# Fitting a helical minibinder to ribosomal protein uL6

The target, a large ribosomal subunit protein uL6 alpha-beta domain-containing protein, presents a site where oily and charged side chains lie side by side. Leucines, an isoleucine and a phenylalanine share a stretch of loop and helix with acidic and basic residues, and the nearby strands are similarly mixed. A binder has to cover the hydrophobic groups while leaving the charges either paired or in water.

The target sequence: MKLLLASRTLPVPSGISIEVKGRAVRVKGPRGTLTRDFKHLAVDMFLTEEDGQKVLKVDCHFGKKKRLASIRTVCSHVKNMFTGVTKGFEYKMRLVYAHFPININIENQGKKVEIRNFLGEKRVRVVNMLDGVKIARSDGVKDELVLQGNDLENVSRSAALINQSCHVRVLDIRKFLDGIYVSEKGLLVKD

The starting binder, a helical protein of 94 residues: GRRFASKADYYRIFEQAERDAKRLFARWRATSDRRERRRLLRQMYRIFAQALDDAQSFKAQFGDRLSKEDRVHATIVEQKAERYMDQIEDLLAQ

In silico complex, binder last:
């Protein structure tokens, strides 16, 4: 069924400053500022007020099923921006090895990781964290890394780069589970 | 999905799947016959698909009774099985 107008609203939490210009969104909160551009999506975005509550409204005209999904996507991304600037995001990663312990060096104040001895190889794998992402060793959990940042996409992508740096040859299952994997996804600020 | 008699049962089944996949991989590397290579790929695919389903069933069956390490193991198995299945699909499409 095609709709002439499809709409969703997203409440703006107290303590958050949001600016919308066209399809570009800037969100500011206690942890910092995030910016994202939705130019690639055929939606209208604007701020308004409903029952005294500041909201972001996202509209789509001539809504085919694909375009309706875009509305949900935009709202989800902006909600993640709200969460990011208030609570932050935290991904945990586990080092997995059968024989050769993976050696991790964290450099540049948590913005760079060097991975050595993967599968006994002398190659040094270097991964730089994306903007706003800081990596550290876990306190008290062996073979665990913690990535933190306000931008969920940057945290997620930085973890993916670490995982991809340890890919082996196509279909090489001799070392089935060896690698560095995302083991948990959550919020930086608990409670 | 499969039901496990215990957590240990899941690990035993996973370890057997790993051994079987390694055996098929070794044979796949050793043969040049296109038909046999494709047959071996399909067999490995089935092993990884079952391992993926088993890891998901393990998490579902035991829920909060899983230790953190049990849950991490199953999560890693899911990730690796999916990656190998994707690779096999690409090879079979050639």
């Amino acid at each position: 069924m095609k709709l002439l107008l499809a709409s969703r609203t997203l409440p703006v939490p107290s303590g958050i400053s949001i600016e919308v210009k066209g399809r570009a969104v800037r969100v500011k909160g206690p942890r910092g500022t995030l910016t994202r551009d939705f130019k690639h999506l055929a939606v209208d975005m604007f701020l308004t007020e409903e029952d005294g509550q500041k909201v972001l409204k996202v509209d789509c005209h001539f809504g085919k099923k694909k375009r309706l999904a875009s509305i949900r996507t935009v709202c989800s991304h902006v909600k993640n921006m709200f969460t990011g600037v208030t609570k932050g995001f935290e991904y945990k990663m586990r080092l997995v090895y059968a024989h050769f312990p993976i050696n991790i060096n964290i450099e540049n104040q948590g913005k760079k990781v060097e991975i050595r001895n993967f599968l006994g190889e002398k190659r040094v794998r270097v991964v730089n964290m994306l903007d706003g992402v800081k990596i550290a060793r876990s306190d008290g959990v062996k073979d665990e890394l913690v990535l933190q940042g306000n931008d969920l996409e940057n945290v997620s992508r930085s973890a993916a780069l670490i995982n991809q740096s340890c890919h082996v040859r196509v279909l090489d299952i001799r070392k089935f589970l060896d690698g560095i994997y995302v083991s948990e996804k959550g919020l930086l600020v608990k409670d | 999905g499969r039901r496990f008699a215990s957590k240990a049962d899941y690990y035993r089944i996973f370890e057997q799947a790993e051994r079987d996949a390694k055996r098929l991989f070794a044979r796949w590397r050793a043969t040049s016959d296109r038909r046999e290579r494709r047959r071996l790929l399909r067999q490995m695919y089935r092993i990884f698909a079952q391992a993926l389903d088993d890891a998901q069933s393990f998490k579902a069956q035991f829920g909060d009774r899983l230790s953190k390490e049990d849950r991490v193991h199953a999560t890693i198995v899911e990730q690796k099985a999916e990656r190998y299945m994707d690779q096999i699909e690409d090879l079979l499409a050639q």

All structures and changes in binding described here come from computation, not experiment. Each mutant is compared with the parent sequence, meaning the best design up to that point, and mutations are always in the binder.

## The charged flanks

The first mutant is F25D/K68R, and its predicted effect is positive. On binder helix 1, F25 lies across target residues L171 to R174, whereas the smaller aspartate touches I173 and sits near the like charge of D172. Binder R29 gains a hydrogen bond to the target's L171 backbone, while binder Q87 loses one.

On helix 3, arginine at 68 keeps the lysine's salt bridge to target E184 and adds another to E144. This mutant alone cannot show which mutation helps, and both enter the parent sequence.

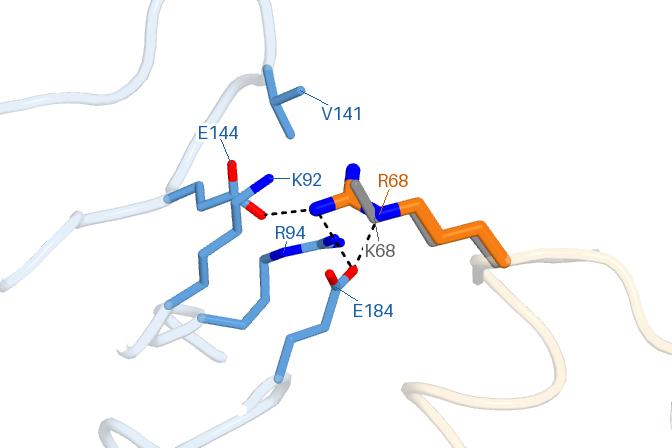
K68R beside target K92, R94, E144 and E184, with the old side chain in gray, the new one in orange and target residues in blue. Throughout, dashed lines are the polar contacts of just the one model drawn; the description keeps to bonds found in a majority of the models.

## Around target F176 and Y181

K80A, in helix 3, has a positive predicted effect and is carried forward. The lysine hydrogen-bonds to the backbone of target F176 and D178 and rests against F176, L177 and Y181. Alanine keeps only the Y181 contact, and binder R83 gains a hydrogen bond to that tyrosine. Fitting a long, charged side chain among these hydrophobic groups may cost more than its contacts repay.

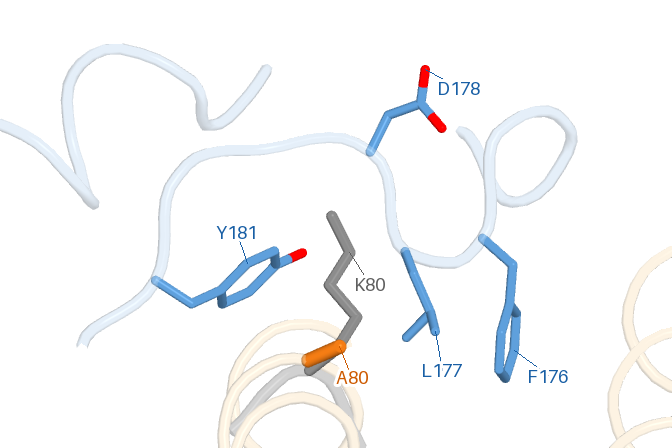
K80A with target F176, L177, D178 and Y181.

For F14W/A80L, the predicted effect is negative, so the parent sequence stands. On helix 1, F14 touches target F176 and L177, but tryptophan reaches only F176. Leucine at 80 trades target Y181 for F176 and L177, and binder I76 loses touch with target V96. Either larger side chain could be disturbing the fit.

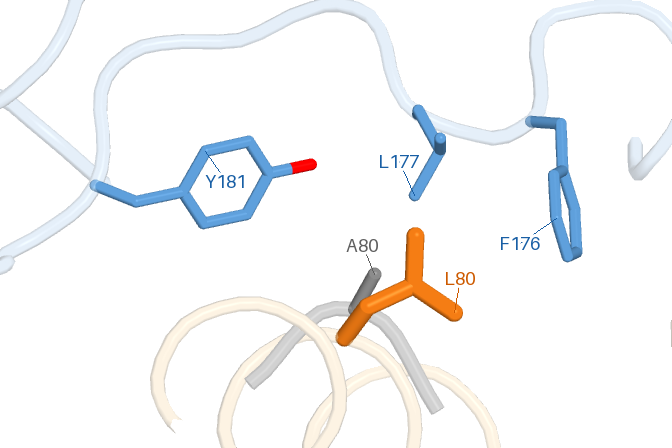
A80L with target F176, L177 and Y181.

A51M leaves predicted binding about the same and is not kept. The alanine, on helix 2, has no steady partner, while methionine extends to target F176. Binder K22 meanwhile loses its contact with target R174. An extra hydrophobic contact need not bring a net gain.

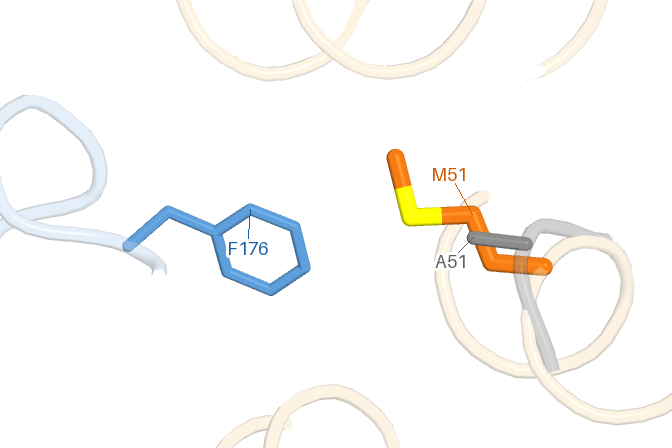
A51M with target F176.

## Charge pairs at the rim

Reverting position 68 with R68K is neutral in the prediction, and arginine stays. Lysine retains the salt bridge to target E184 but gives up the one to E144. That second bridge therefore seems dispensable, which suggests that F25D supplies the gain in the first mutant.

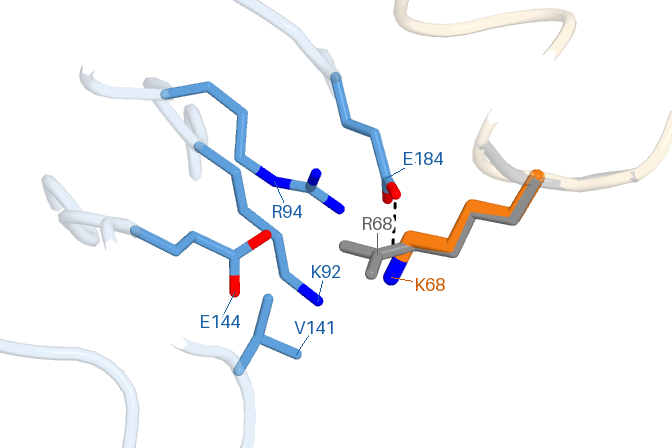
R68K among target K92, R94, E144 and E184.

The pair R29E/T31S makes no appreciable predicted difference and is set aside. On helix 1, R29 forms a salt bridge with target D172 but lies near the positive R174. Glutamate removes both interactions and faces the like charge of D172 instead, so this mixed patch may have little preference for either sign. Binder position 31, in a loop, makes no lasting target contact as threonine or serine.

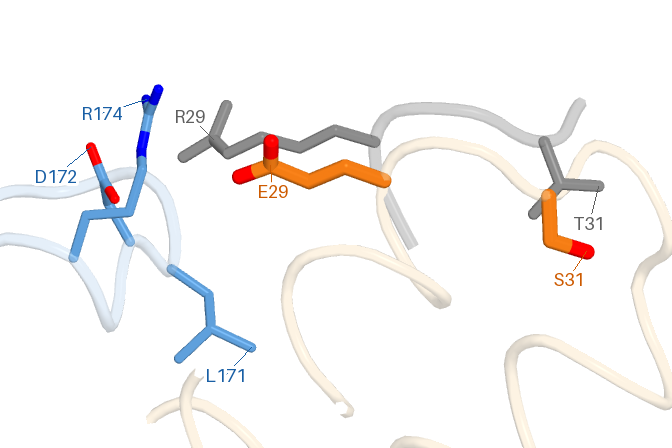
R29E/T31S with target L171, D172 and R174.

## The target stretch from H167 to L177

With Y84I, predicted binding is essentially unchanged, and tyrosine is retained. Both residues at this helix 3 position cover target L171, I173 and F176, but isoleucine cannot make the tyrosine's hydrogen bonds to the backbone of D172 and F176. Hydrophobic coverage appears to be the main job here.

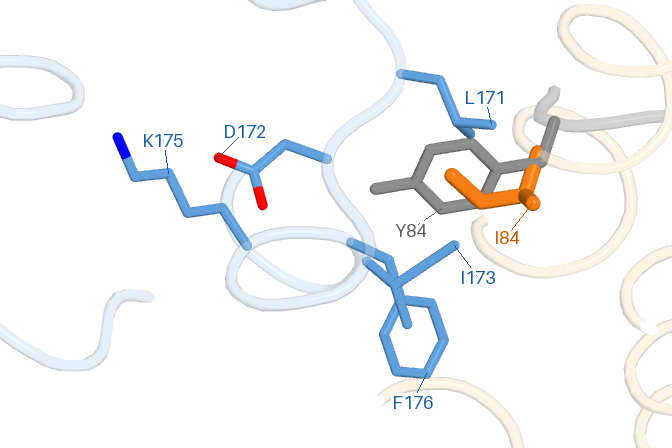
Y84I with target L171, D172, I173 and F176.

E18F, on helix 1, has a neutral predicted effect and is not adopted. Glutamate already leans on target F176, and phenylalanine adds L177. As at binder position 51, more hydrophobic contact with this patch brings no evident reward.

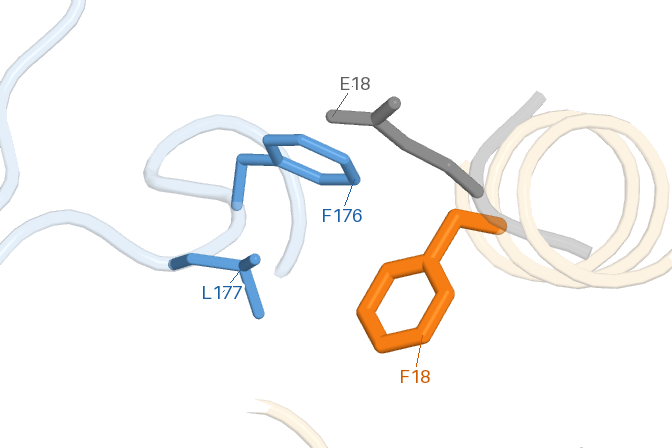
E18F with target F176 and L177.

The predicted effect of R83H is positive, and it joins the parent sequence. On helix 3, arginine lies against target H167 and hydrogen-bonds to Y181, while histidine keeps only the H167 contact. Elsewhere, binder K22 shifts from target I173 to F176, and binder R29 settles against target D172. A compact, largely uncharged ring may be easier to accommodate, though the contacts do not clearly explain the gain.

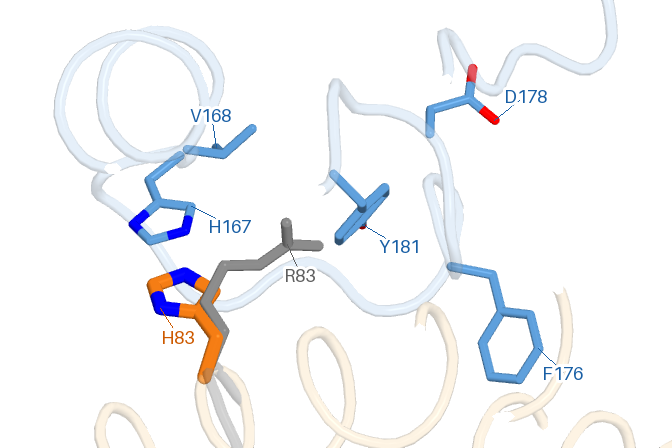
R83H with target H167, V168, F176 and Y181.

## Helix 3 and the target strands

Combining E18F/R68P gives a negative predicted effect, and neither mutation is kept. Position 18 touches target F176 before and after, but proline at 68 loses the salt bridges to target E144 and E184 and finds no replacement. Since E18F alone is neutral in an earlier parent sequence, proline is the likelier cause. It removes the charge pairing and may also distort helix 3.

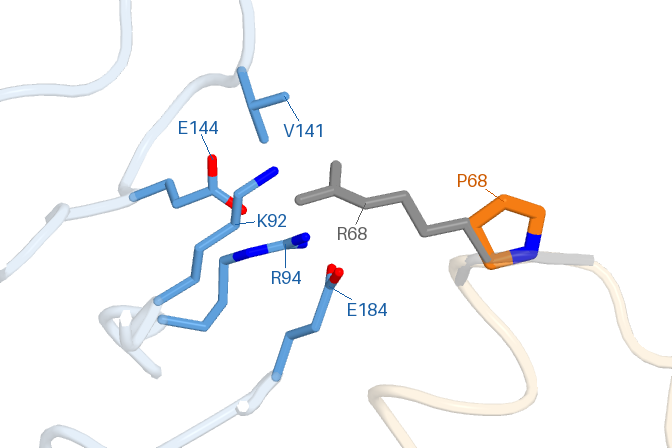
R68P among target K92, R94, E144 and E184.

A80L on its own is negative for predicted binding, so alanine remains. Leucine again exchanges target Y181 for F176 and L177, and binder I76 again parts from target V96. With both lysine and leucine faring worse than alanine, a reasonable inference is that a small residue here lets the helix seat well.

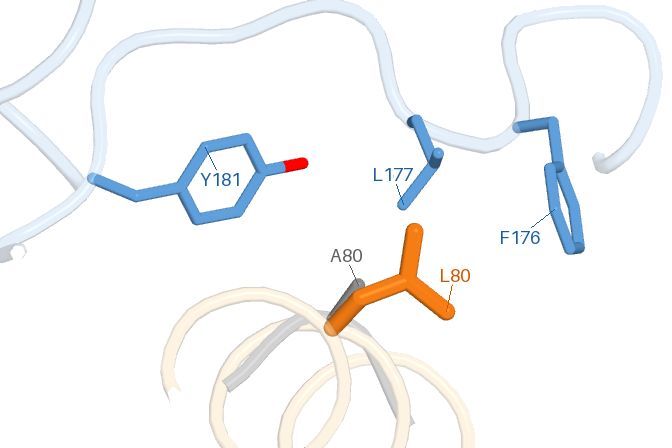
The single mutation A80L with target F176, L177 and Y181.

For I76E, the predicted effect is strongly negative, and the mutation is discarded. Isoleucine nestles against target R94, V96 and Y181. The mutant cannot be placed on the target reliably, so its contacts are unknown. Burying a carboxylate in place of a branched hydrocarbon is probably too costly, even with the target's arginine nearby.

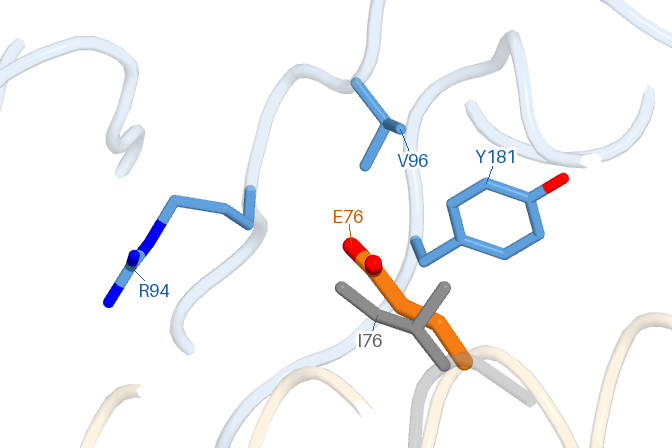
I76E, overlaid on the parent sequence's pose, with target R94, V96 and Y181.

## Along the target backbone

R29Y/T75R has little predicted effect either way, leaving the parent sequence as it is. Tyrosine at 29 preserves the hydrogen bond to the target's L171 backbone but loses the salt bridge and packing with D172. On helix 3, T75 only grazes target V182 and S183, whereas arginine hydrogen-bonds to the S183 backbone. The mutations could each be neutral, or they could cancel.

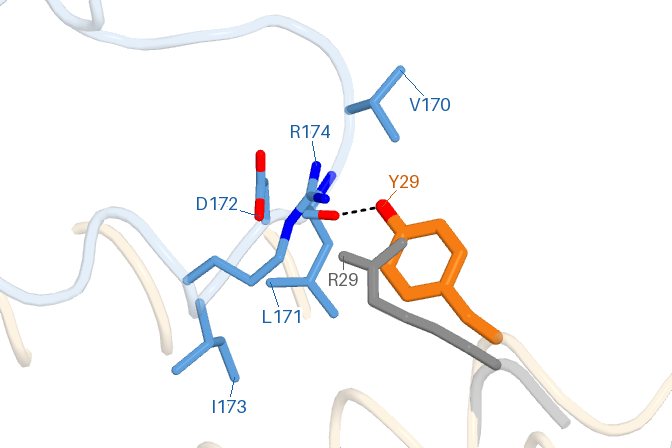
R29Y with target L171, D172, I173 and R174.

D25S comes out about even in predicted binding, and aspartate is kept. Serine still touches target I173, avoids the like charge of D172 and adds hydrogen bonds to the backbone of L171 and I173. Binder K22 and M44, however, lose contact with target F176 and I173, respectively. The tie suggests that position 25 suits a small polar residue and needs no negative charge.

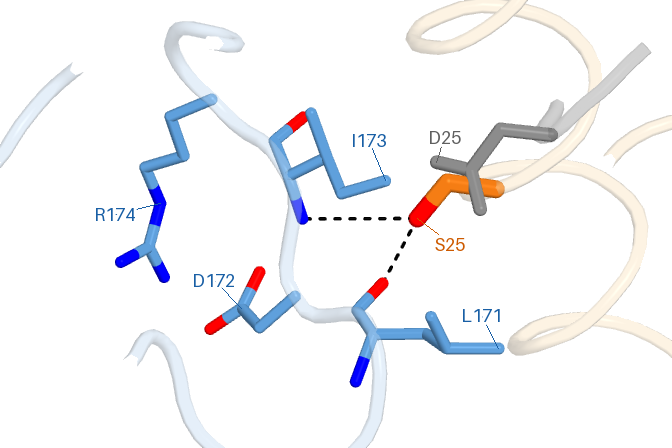
D25S with target L171, D172, I173 and R174.

Q79W, in helix 3, has a negative predicted effect and is dropped. Glutamine and tryptophan both touch target Y181 and V182 and hydrogen-bond to the V182 backbone, so the contacts do not explain the loss. The bulky, rigid ring may simply fit less comfortably.

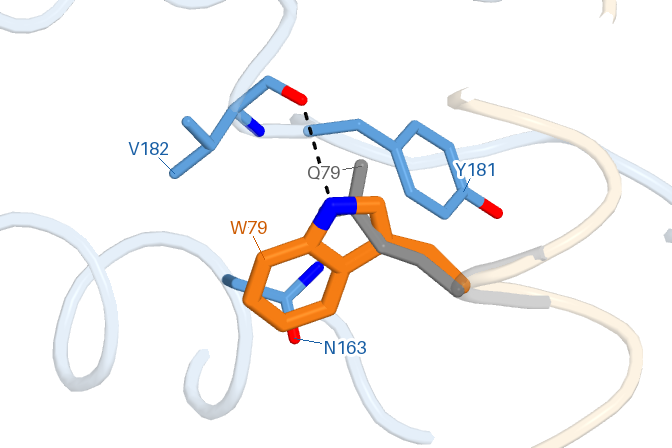
Q79W with target N163, Y181 and V182.

## The whole interface

The best design carries F25D/K68R/K80A/R83H. Relative to the start, the combined predicted effect is strongly positive, and the interface is modelled with confidence.

Its sequence: GRRFASKADYYRIFEQAERDAKRLDARWRATSDRRERRRLLRQMYRIFAQALDDAQSFKAQFGDRLSREDRVHATIVEQAAEHYMDQIEDLLAQ

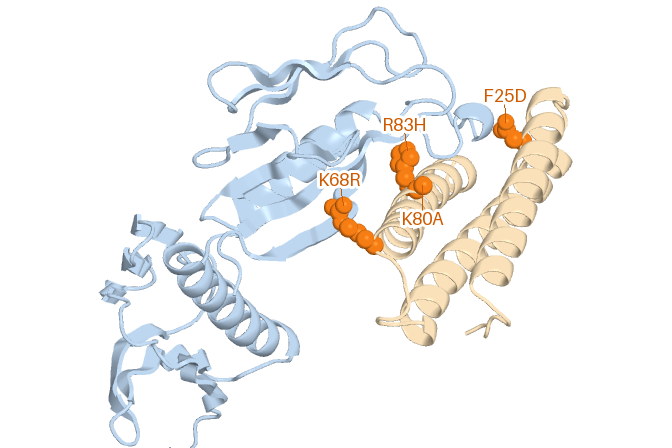
The final complex, with the target in pale blue, the binder in pale orange and the side chains of F25D/K68R/K80A/R83H as orange spheres.

The predictions favor a binder that covers two hydrophobic areas. On the target's strands, V96 and Y181 call for a nonpolar partner such as binder I76. Target L171, I173, F176 and L177 are covered by binder F14, W28, M44, F48, Y84, I88 and L91, although most of these positions are untested. Isoleucine serves about as well at 84, and extra hydrophobic bulk at 18 or 51 adds no clear benefit.

Around this core, the predictions favor alanine at binder position 80, histidine over arginine at 83 and probably a small polar residue at 25. Either lysine or arginine at 68 can pair with target E184, while binder position 29 seems tolerant. The changes to avoid are an acidic residue at 76, a long or bulky side chain at 80, tryptophan at 79 and, most likely, proline at 68.